Mutating an antibody Fv against a DksA C4-type domain-containing protein

The target is a DksA C4-type domain-containing protein from unclassified Halobacteriales: MADQTDTEEEQRTTEEEPEESTQEESLDEDIVVDIDSAADSETQLDQLQETVRNQNEEIDELQGLLMDLSTRVADDGGMGVCTDCHGAVVKTKGWFQPTTIECQRCGRVYHEY

The starting Fv is: VH: EVKLEESGGGLVQPGGSMKLSCVASGFSLKWSPVNWVRQSPEKGLEWVAEIGRKSSNYGTHYAESVKGRFTISRDDSKSSVYLQMNNLRPEDTGIYYCTRIVAYHLKYWGQGTLVTVSA VL: DIVLTQSPASLAVSLGQRATISCRASESVTYDGDSYLNWFQQKPGQPPKLLIYSASNLESGVPARFSGSGSGTDFSLNIHPMEEDDIAMYFCQQGVTESLTFGGGTKLEIK

Structures and binding effects are all computed, with each verdict resting on how a structure prediction rates the interface. H: and L: mark heavy- and light-chain residues, numbered sequentially; unprefixed residues are the target's.

Q: H:W31 rests against G107, R108 and V109. H:Y104 lies along T92, K93, G94 and Q97 and hydrogen-bonds to the P98 backbone. How does H:W31D/H:Y104M compare with the start?

A: It is expected to be a weaker binder. The model cannot place it reliably, so its contacts are unknown. Removing aromatic rings from separate patches probably costs too much packing.

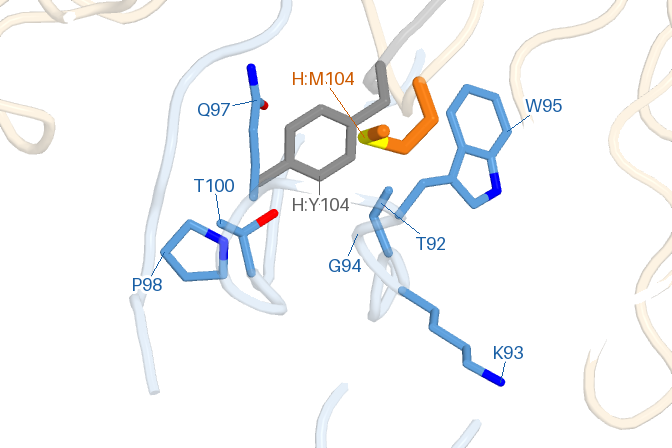
H:Y104M near T92, Q97 and P98, with the old side chain gray, the new one orange and target residues blue. Dashes in these pictures mark polar contacts in a single prediction; some don't hold up in repeat predictions, and the text doesn't count them.

Q: In the starting design, H:S28 grazes C106, L:V96 grazes W95, and H:Y104 spans the loop from T92 to P98. What does H:S28P/H:Y104H/L:V96P do?

A: It comes out ahead in the prediction and becomes the best design so far. H:H104 hydrogen-bonds to Q97, T100 and the T92 backbone, and L:P96 packs against W95. H:P28 makes no lasting contact, and L:T97 releases Q97. Histidine's compact, polar ring may suit this polar loop, though the credit cannot be divided.

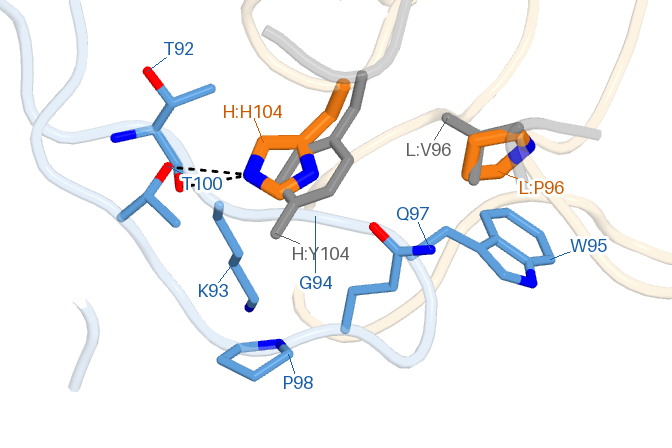
H:Y104H and L:V96P with T92, W95, Q97 and T100.

Q: L:Y31 leans on W95, while L:G95 has no regular target partner. What follows from adding L:Y31P/L:G95R?

A: The calculation favors the pair, and both are carried forward. L:P31 has no consistent contact and L:R95 only brushes W95 and Q97, so the contacts do not explain the gain. Adding proline and removing glycine might stiffen the light-chain loops.

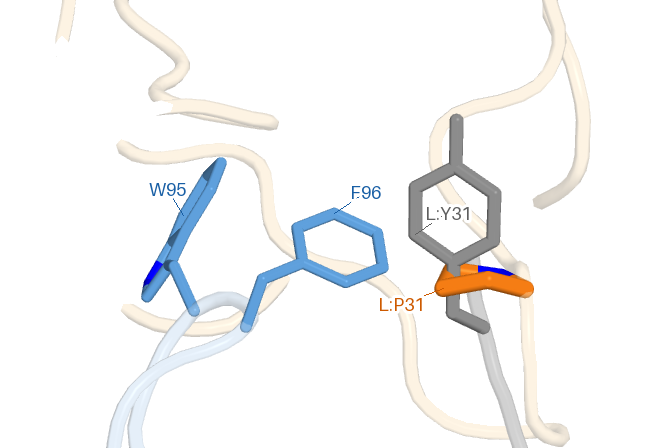
L:Y31P beside W95 and F96.

Q: H:W31 covers G107 to V109, H:I101 stays clear of the target, and L:D32 forms a salt bridge with K93. How does H:W31L/H:I101V/L:D32Q fare?

A: It scores below the best design so far. H:L31 contacts C106 and R108, and neutral L:Q32 hardly reaches K93. H:R53 loses V109 and E112, and H:S55 loses E112. New packing on F96 apparently cannot offset the missing salt bridges.

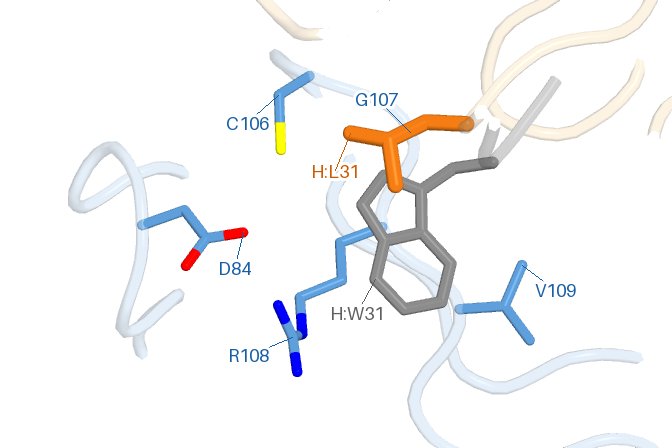
H:W31L with C106, G107, R108 and V109.

Q: H:G52 makes no lasting contact, and L:P96 now only skims W95 and F96. What is the effect of H:G52Q/L:P96V?

A: It is predicted to strengthen binding, making this the best design so far. The restored L:V96 hydrogen-bonds to W95 through its backbone, plausibly helped by the amide hydrogen that proline lacks. H:Q52 lightly touches F96 and Q97. Packing is gained between L:D32 and W95, L:D34 and K93, and L:R95 and F96, although H:H104 gives up K93, G94 and T100.

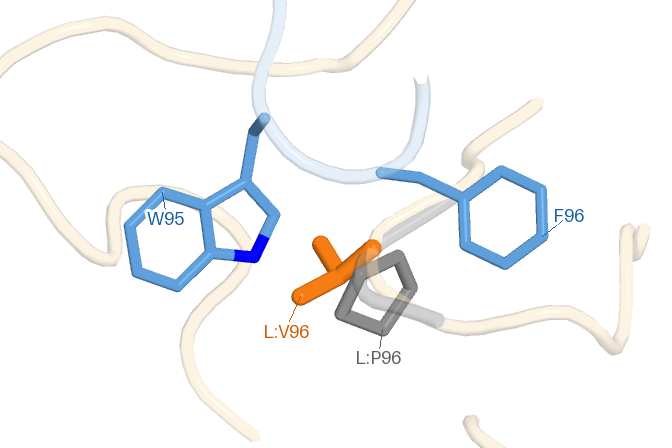
L:P96V next to W95 and F96.

Q: H:R53 lies against V109 and pairs with E112. H:Y108 packs against R105 and hydrogen-bonds to its backbone. What happens with H:R53A/H:Y108W?

A: The design falls behind in the prediction. H:A53 reaches nothing, H:W108 keeps only the hydrogen bond, and L:V96 loses its bond to W95. Removing the positive charge opposite E112 is a likely cost.

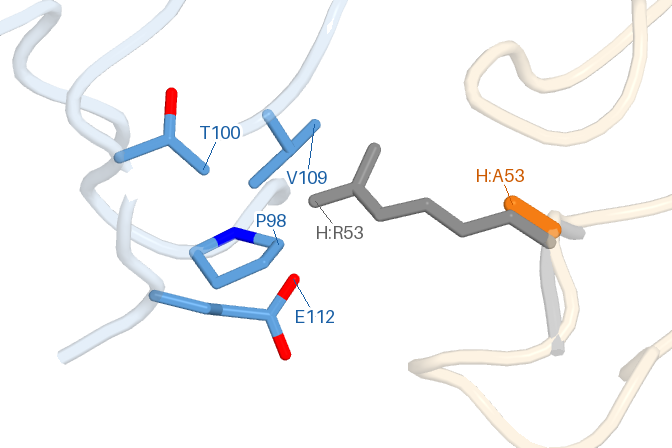
H:R53A with V109 and E112.

Q: H:S55 hydrogen-bonds to E112, and the L:V96 backbone to W95. Where does H:S55N/L:V96I land?

A: It scores about level with the best design so far and is not kept. L:I96 retains the backbone bond and adds packing on W95, while H:N55 makes only glancing contact with E112. A small gain and loss may cancel.

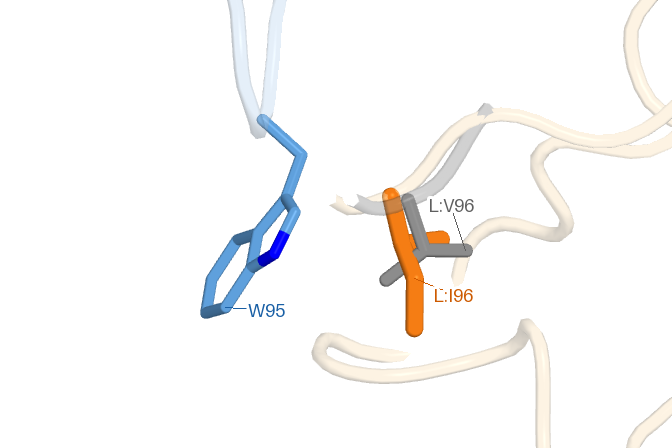
L:V96I beside W95.

Q: H:I101 now packs against Q97, and L:D32 both pairs with K93 and touches W95. How is H:I101R/L:D32T judged?

A: It is strongly disfavored by the calculation. H:R101 hydrogen-bonds to Q97, but H:H104 no longer packs there, and L:T32 keeps only W95. The lost salt bridge may matter, as may a new positive charge near an already basic stretch of the target.

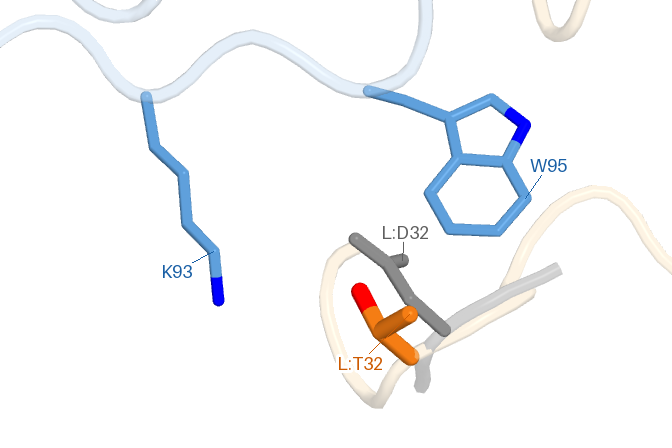
L:D32T with K93 and W95.

Q: H:W31 sits on G107 to V109. H:A103 touches Q104 and bonds to E102 through its backbone, and H:H104 contacts T92, Q97 and P98. What about H:W31F/H:A103S/H:H104Y?

A: A weaker binder is expected. H:F31 misses G107, H:S103 keeps E102 but drops Q104, and L:D34 stops packing on K93. H:Y104 regains K93 and G94, so broader contact there does not guarantee a better design.

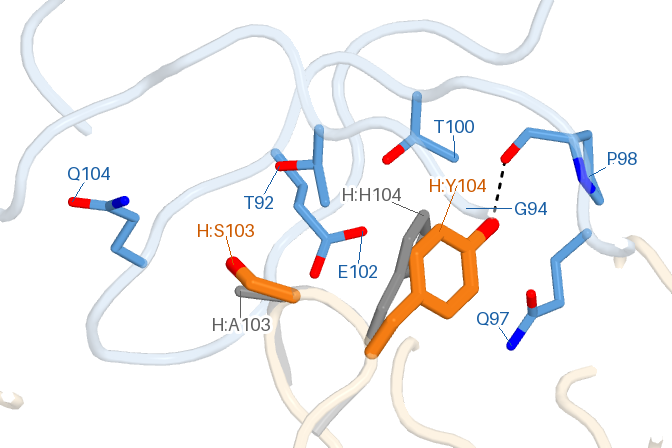
H:H104Y and H:A103S with T92, Q97, P98, E102 and Q104.

Q: H:K107 hydrogen-bonds to the Q104 backbone, and L:R95 lies against F96. What comes of H:K107S/L:R95Y?

A: The design scores far below the best so far, and no dependable bound structure emerges. Serine is probably too short to replace the lysine, and a rigid tyrosine may fit poorly where arginine could flex.

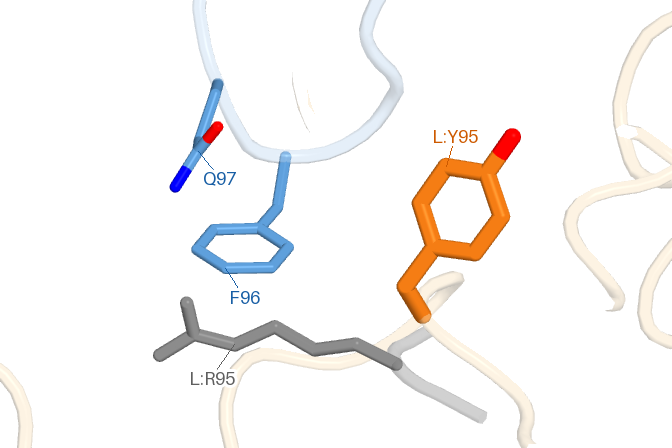
L:R95Y near F96 and Q97.

Q: H:I101 contacts Q97, and L:P31 now rests on W95. How does H:I101M/L:P31L compare?

A: It is predicted to weaken binding. H:M101 scarcely meets Q97. L:L31 still packs on W95, but neighboring L:D32 loses both K93 and W95, suggesting that proline helps position this loop.

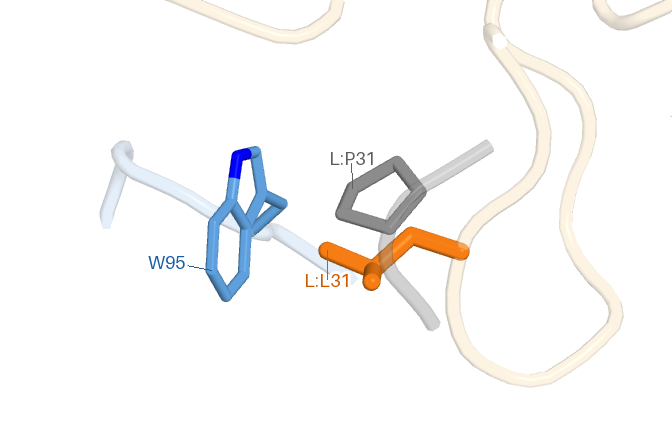
L:P31L beside W95.

Q: H:W31 packs along G107 to V109, and L:Y36 against W95. What is the result of H:W31L/L:Y36E?

A: It comes out far behind in the prediction. L:E36 only grazes W95, an indole that probably prefers an aromatic neighbor to a carboxylate. H:L31 again contacts C106 and R108, and H:R53 and H:S55 again release E112, hinting that leucine here unsettles the adjacent loop.

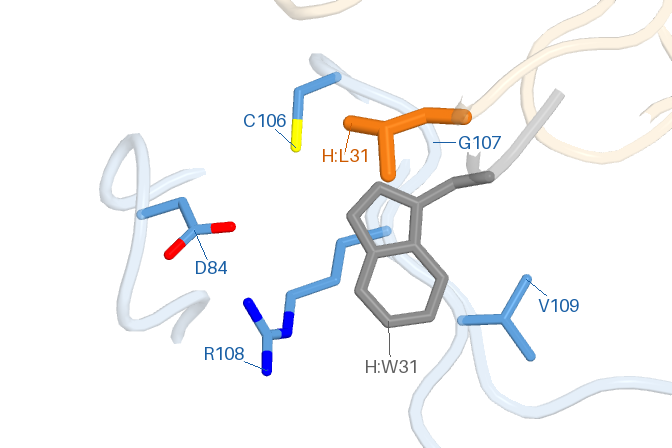
H:W31L with C106, G107, R108 and V109.

Q: H:W31 and H:R53 both touch V109, and H:R53 also pairs with E112. What does H:W31T/H:R53H do?

A: It is expected to be a much weaker binder. H:T31 only skims G107 to V109, and H:H53 barely reaches E112. Both are shorter and histidine is mostly uncharged, which likely leaves this patch poorly held.

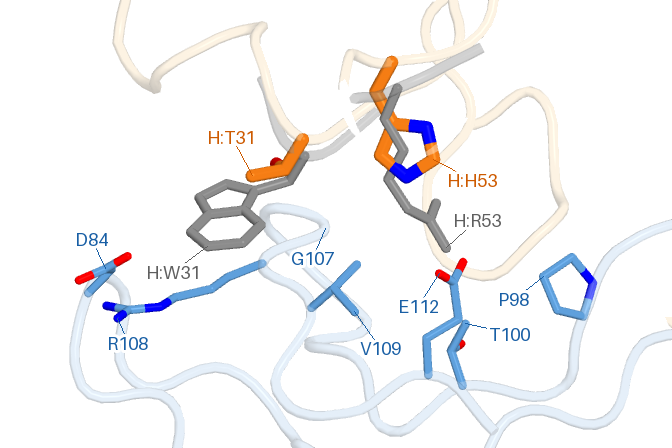
H:W31T and H:R53H with G107, R108, V109 and E112.

Q: With H:W31 on G107 to V109 and L:R95 on F96, how does H:W31F/L:R95D score?

A: It scores far below the best design so far. H:F31 misses G107, L:D95 hardly touches F96, and L:V96 loses its bond to W95. Aspartate offers neither arginine's reach nor a positive charge to attract an aromatic ring, which may explain part of the drop.

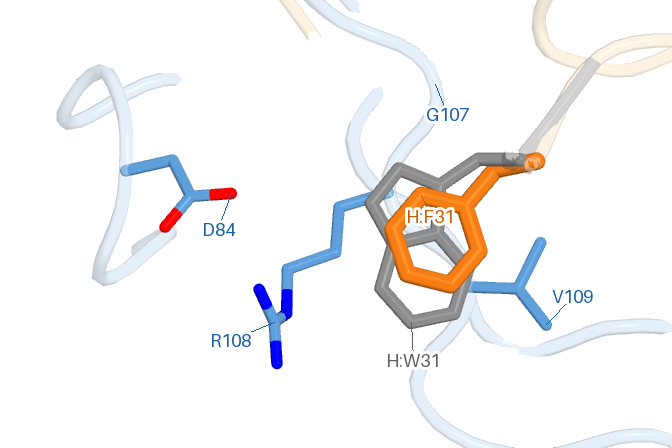
H:W31F with G107, R108 and V109.

Q: H:E50 brushes F96 and Q97, and H:S56 brushes E112. What is the verdict on H:E50D/H:S56T?

A: The calculation disfavors it. H:D50 falls out of contact, H:T56 stays marginal, and L:D34 stops packing on K93, while H:H104 gains K93 and G94. These small shifts give no clear reason for the decline.

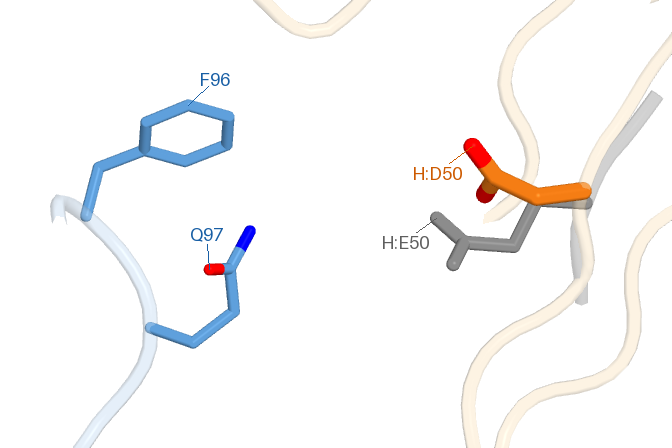
H:E50D near F96 and Q97.

Q: H:W31 covers G107 to V109, H:I101 meets Q97, and H:A103 meets E102 and Q104. How does H:W31F/H:I101K/H:A103S do?

A: It is predicted to weaken binding sharply. H:F31 holds only R108, and H:K101 just grazes Q97. H:S103 gains T92 and a hydrogen bond to Q104, but L:R95 leaves F96 and L:V96 loses its bond to W95. As with arginine, a positive charge at H:101 may be unwelcome.

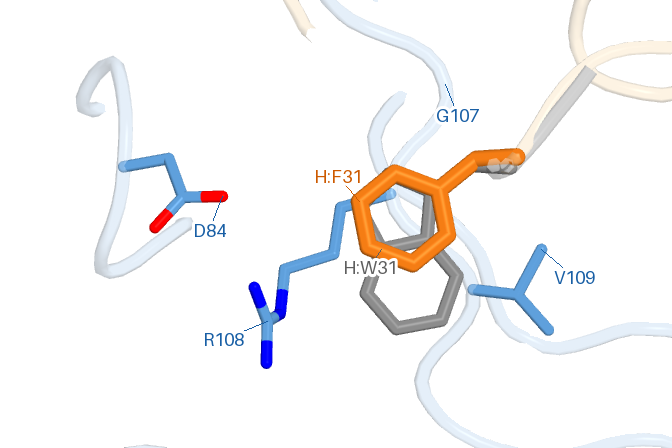
H:W31F with G107, R108 and V109.

Q: H:E50 lightly touches F96 and Q97, L:D34 pairs with K93, and L:Y36 packs on W95. What follows from H:E50Q/L:D34H/L:Y36D?

A: The design is heavily disfavored by the calculation. None of the new residues keeps a lasting contact, and the hydrogen bonds from H:H104 to P98 and L:V96 to W95 disappear. Losing a charge partner and an aromatic partner together probably loosens the hold on this loop.

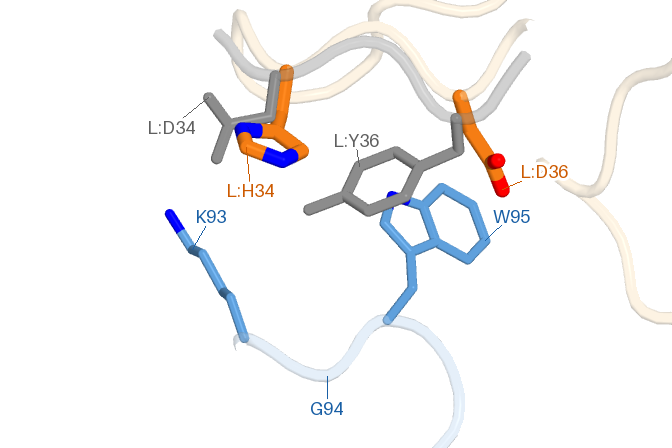
L:Y36D and L:D34H with K93, G94 and W95.

The best design overall carries H:S28P/H:G52Q/H:Y104H/L:Y31P/L:G95R, with L:V96 restored. It scores far above the start, and its predicted interface is moderately confident.

Its sequence is: VH: EVKLEESGGGLVQPGGSMKLSCVASGFPLKWSPVNWVRQSPEKGLEWVAEIQRKSSNYGTHYAESVKGRFTISRDDSKSSVYLQMNNLRPEDTGIYYCTRIVAHHLKYWGQGTLVTVSA VL: DIVLTQSPASLAVSLGQRATISCRASESVTPDGDSYLNWFQQKPGQPPKLLIYSASNLESGVPARFSGSGSGTDFSLNIHPMEEDDIAMYFCQQRVTESLTFGGGTKLEIK

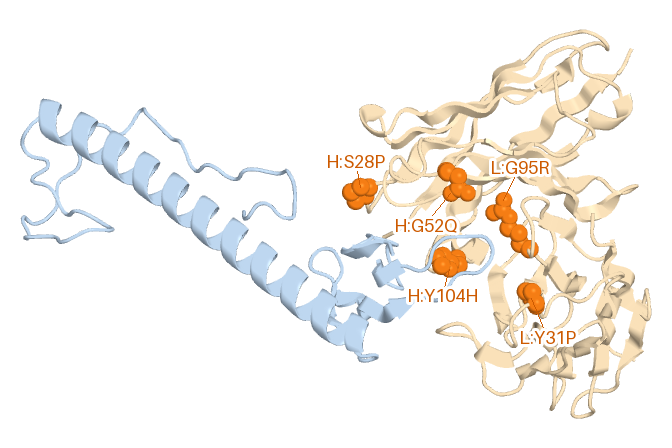
The final complex, with the target pale blue, the binder pale orange and side chains that differ from the start as orange spheres.

Mutations always came in groups, so single-position preferences are inferences. On the loop from K93 to Q97, the predictions favor acidic L:D32 and L:D34 opposite K93, and L:P31 and aromatic L:Y36 against W95. They also favor valine or isoleucine at L:96 for a backbone bond to W95, long L:R95 against F96, and nonpolar H:I101 and compact, polar H:H104 beside Q97.

From E102 to C106, the favored design relies on backbone-involving hydrogen bonds from H:R100, H:A103, H:K107 and H:Y108, with hydrophobic packing from H:F27 and H:V102. Farther along, the predictions favor the broad ring of H:W31 over G107 to V109, and positively charged H:R53, supported by H:S55, opposite E112.

They argue against shrinking H:W31, removing the charges that face K93 and E112, making H:101 basic, or placing acids at L:36 or L:95 beside the target's exposed aromatic rings.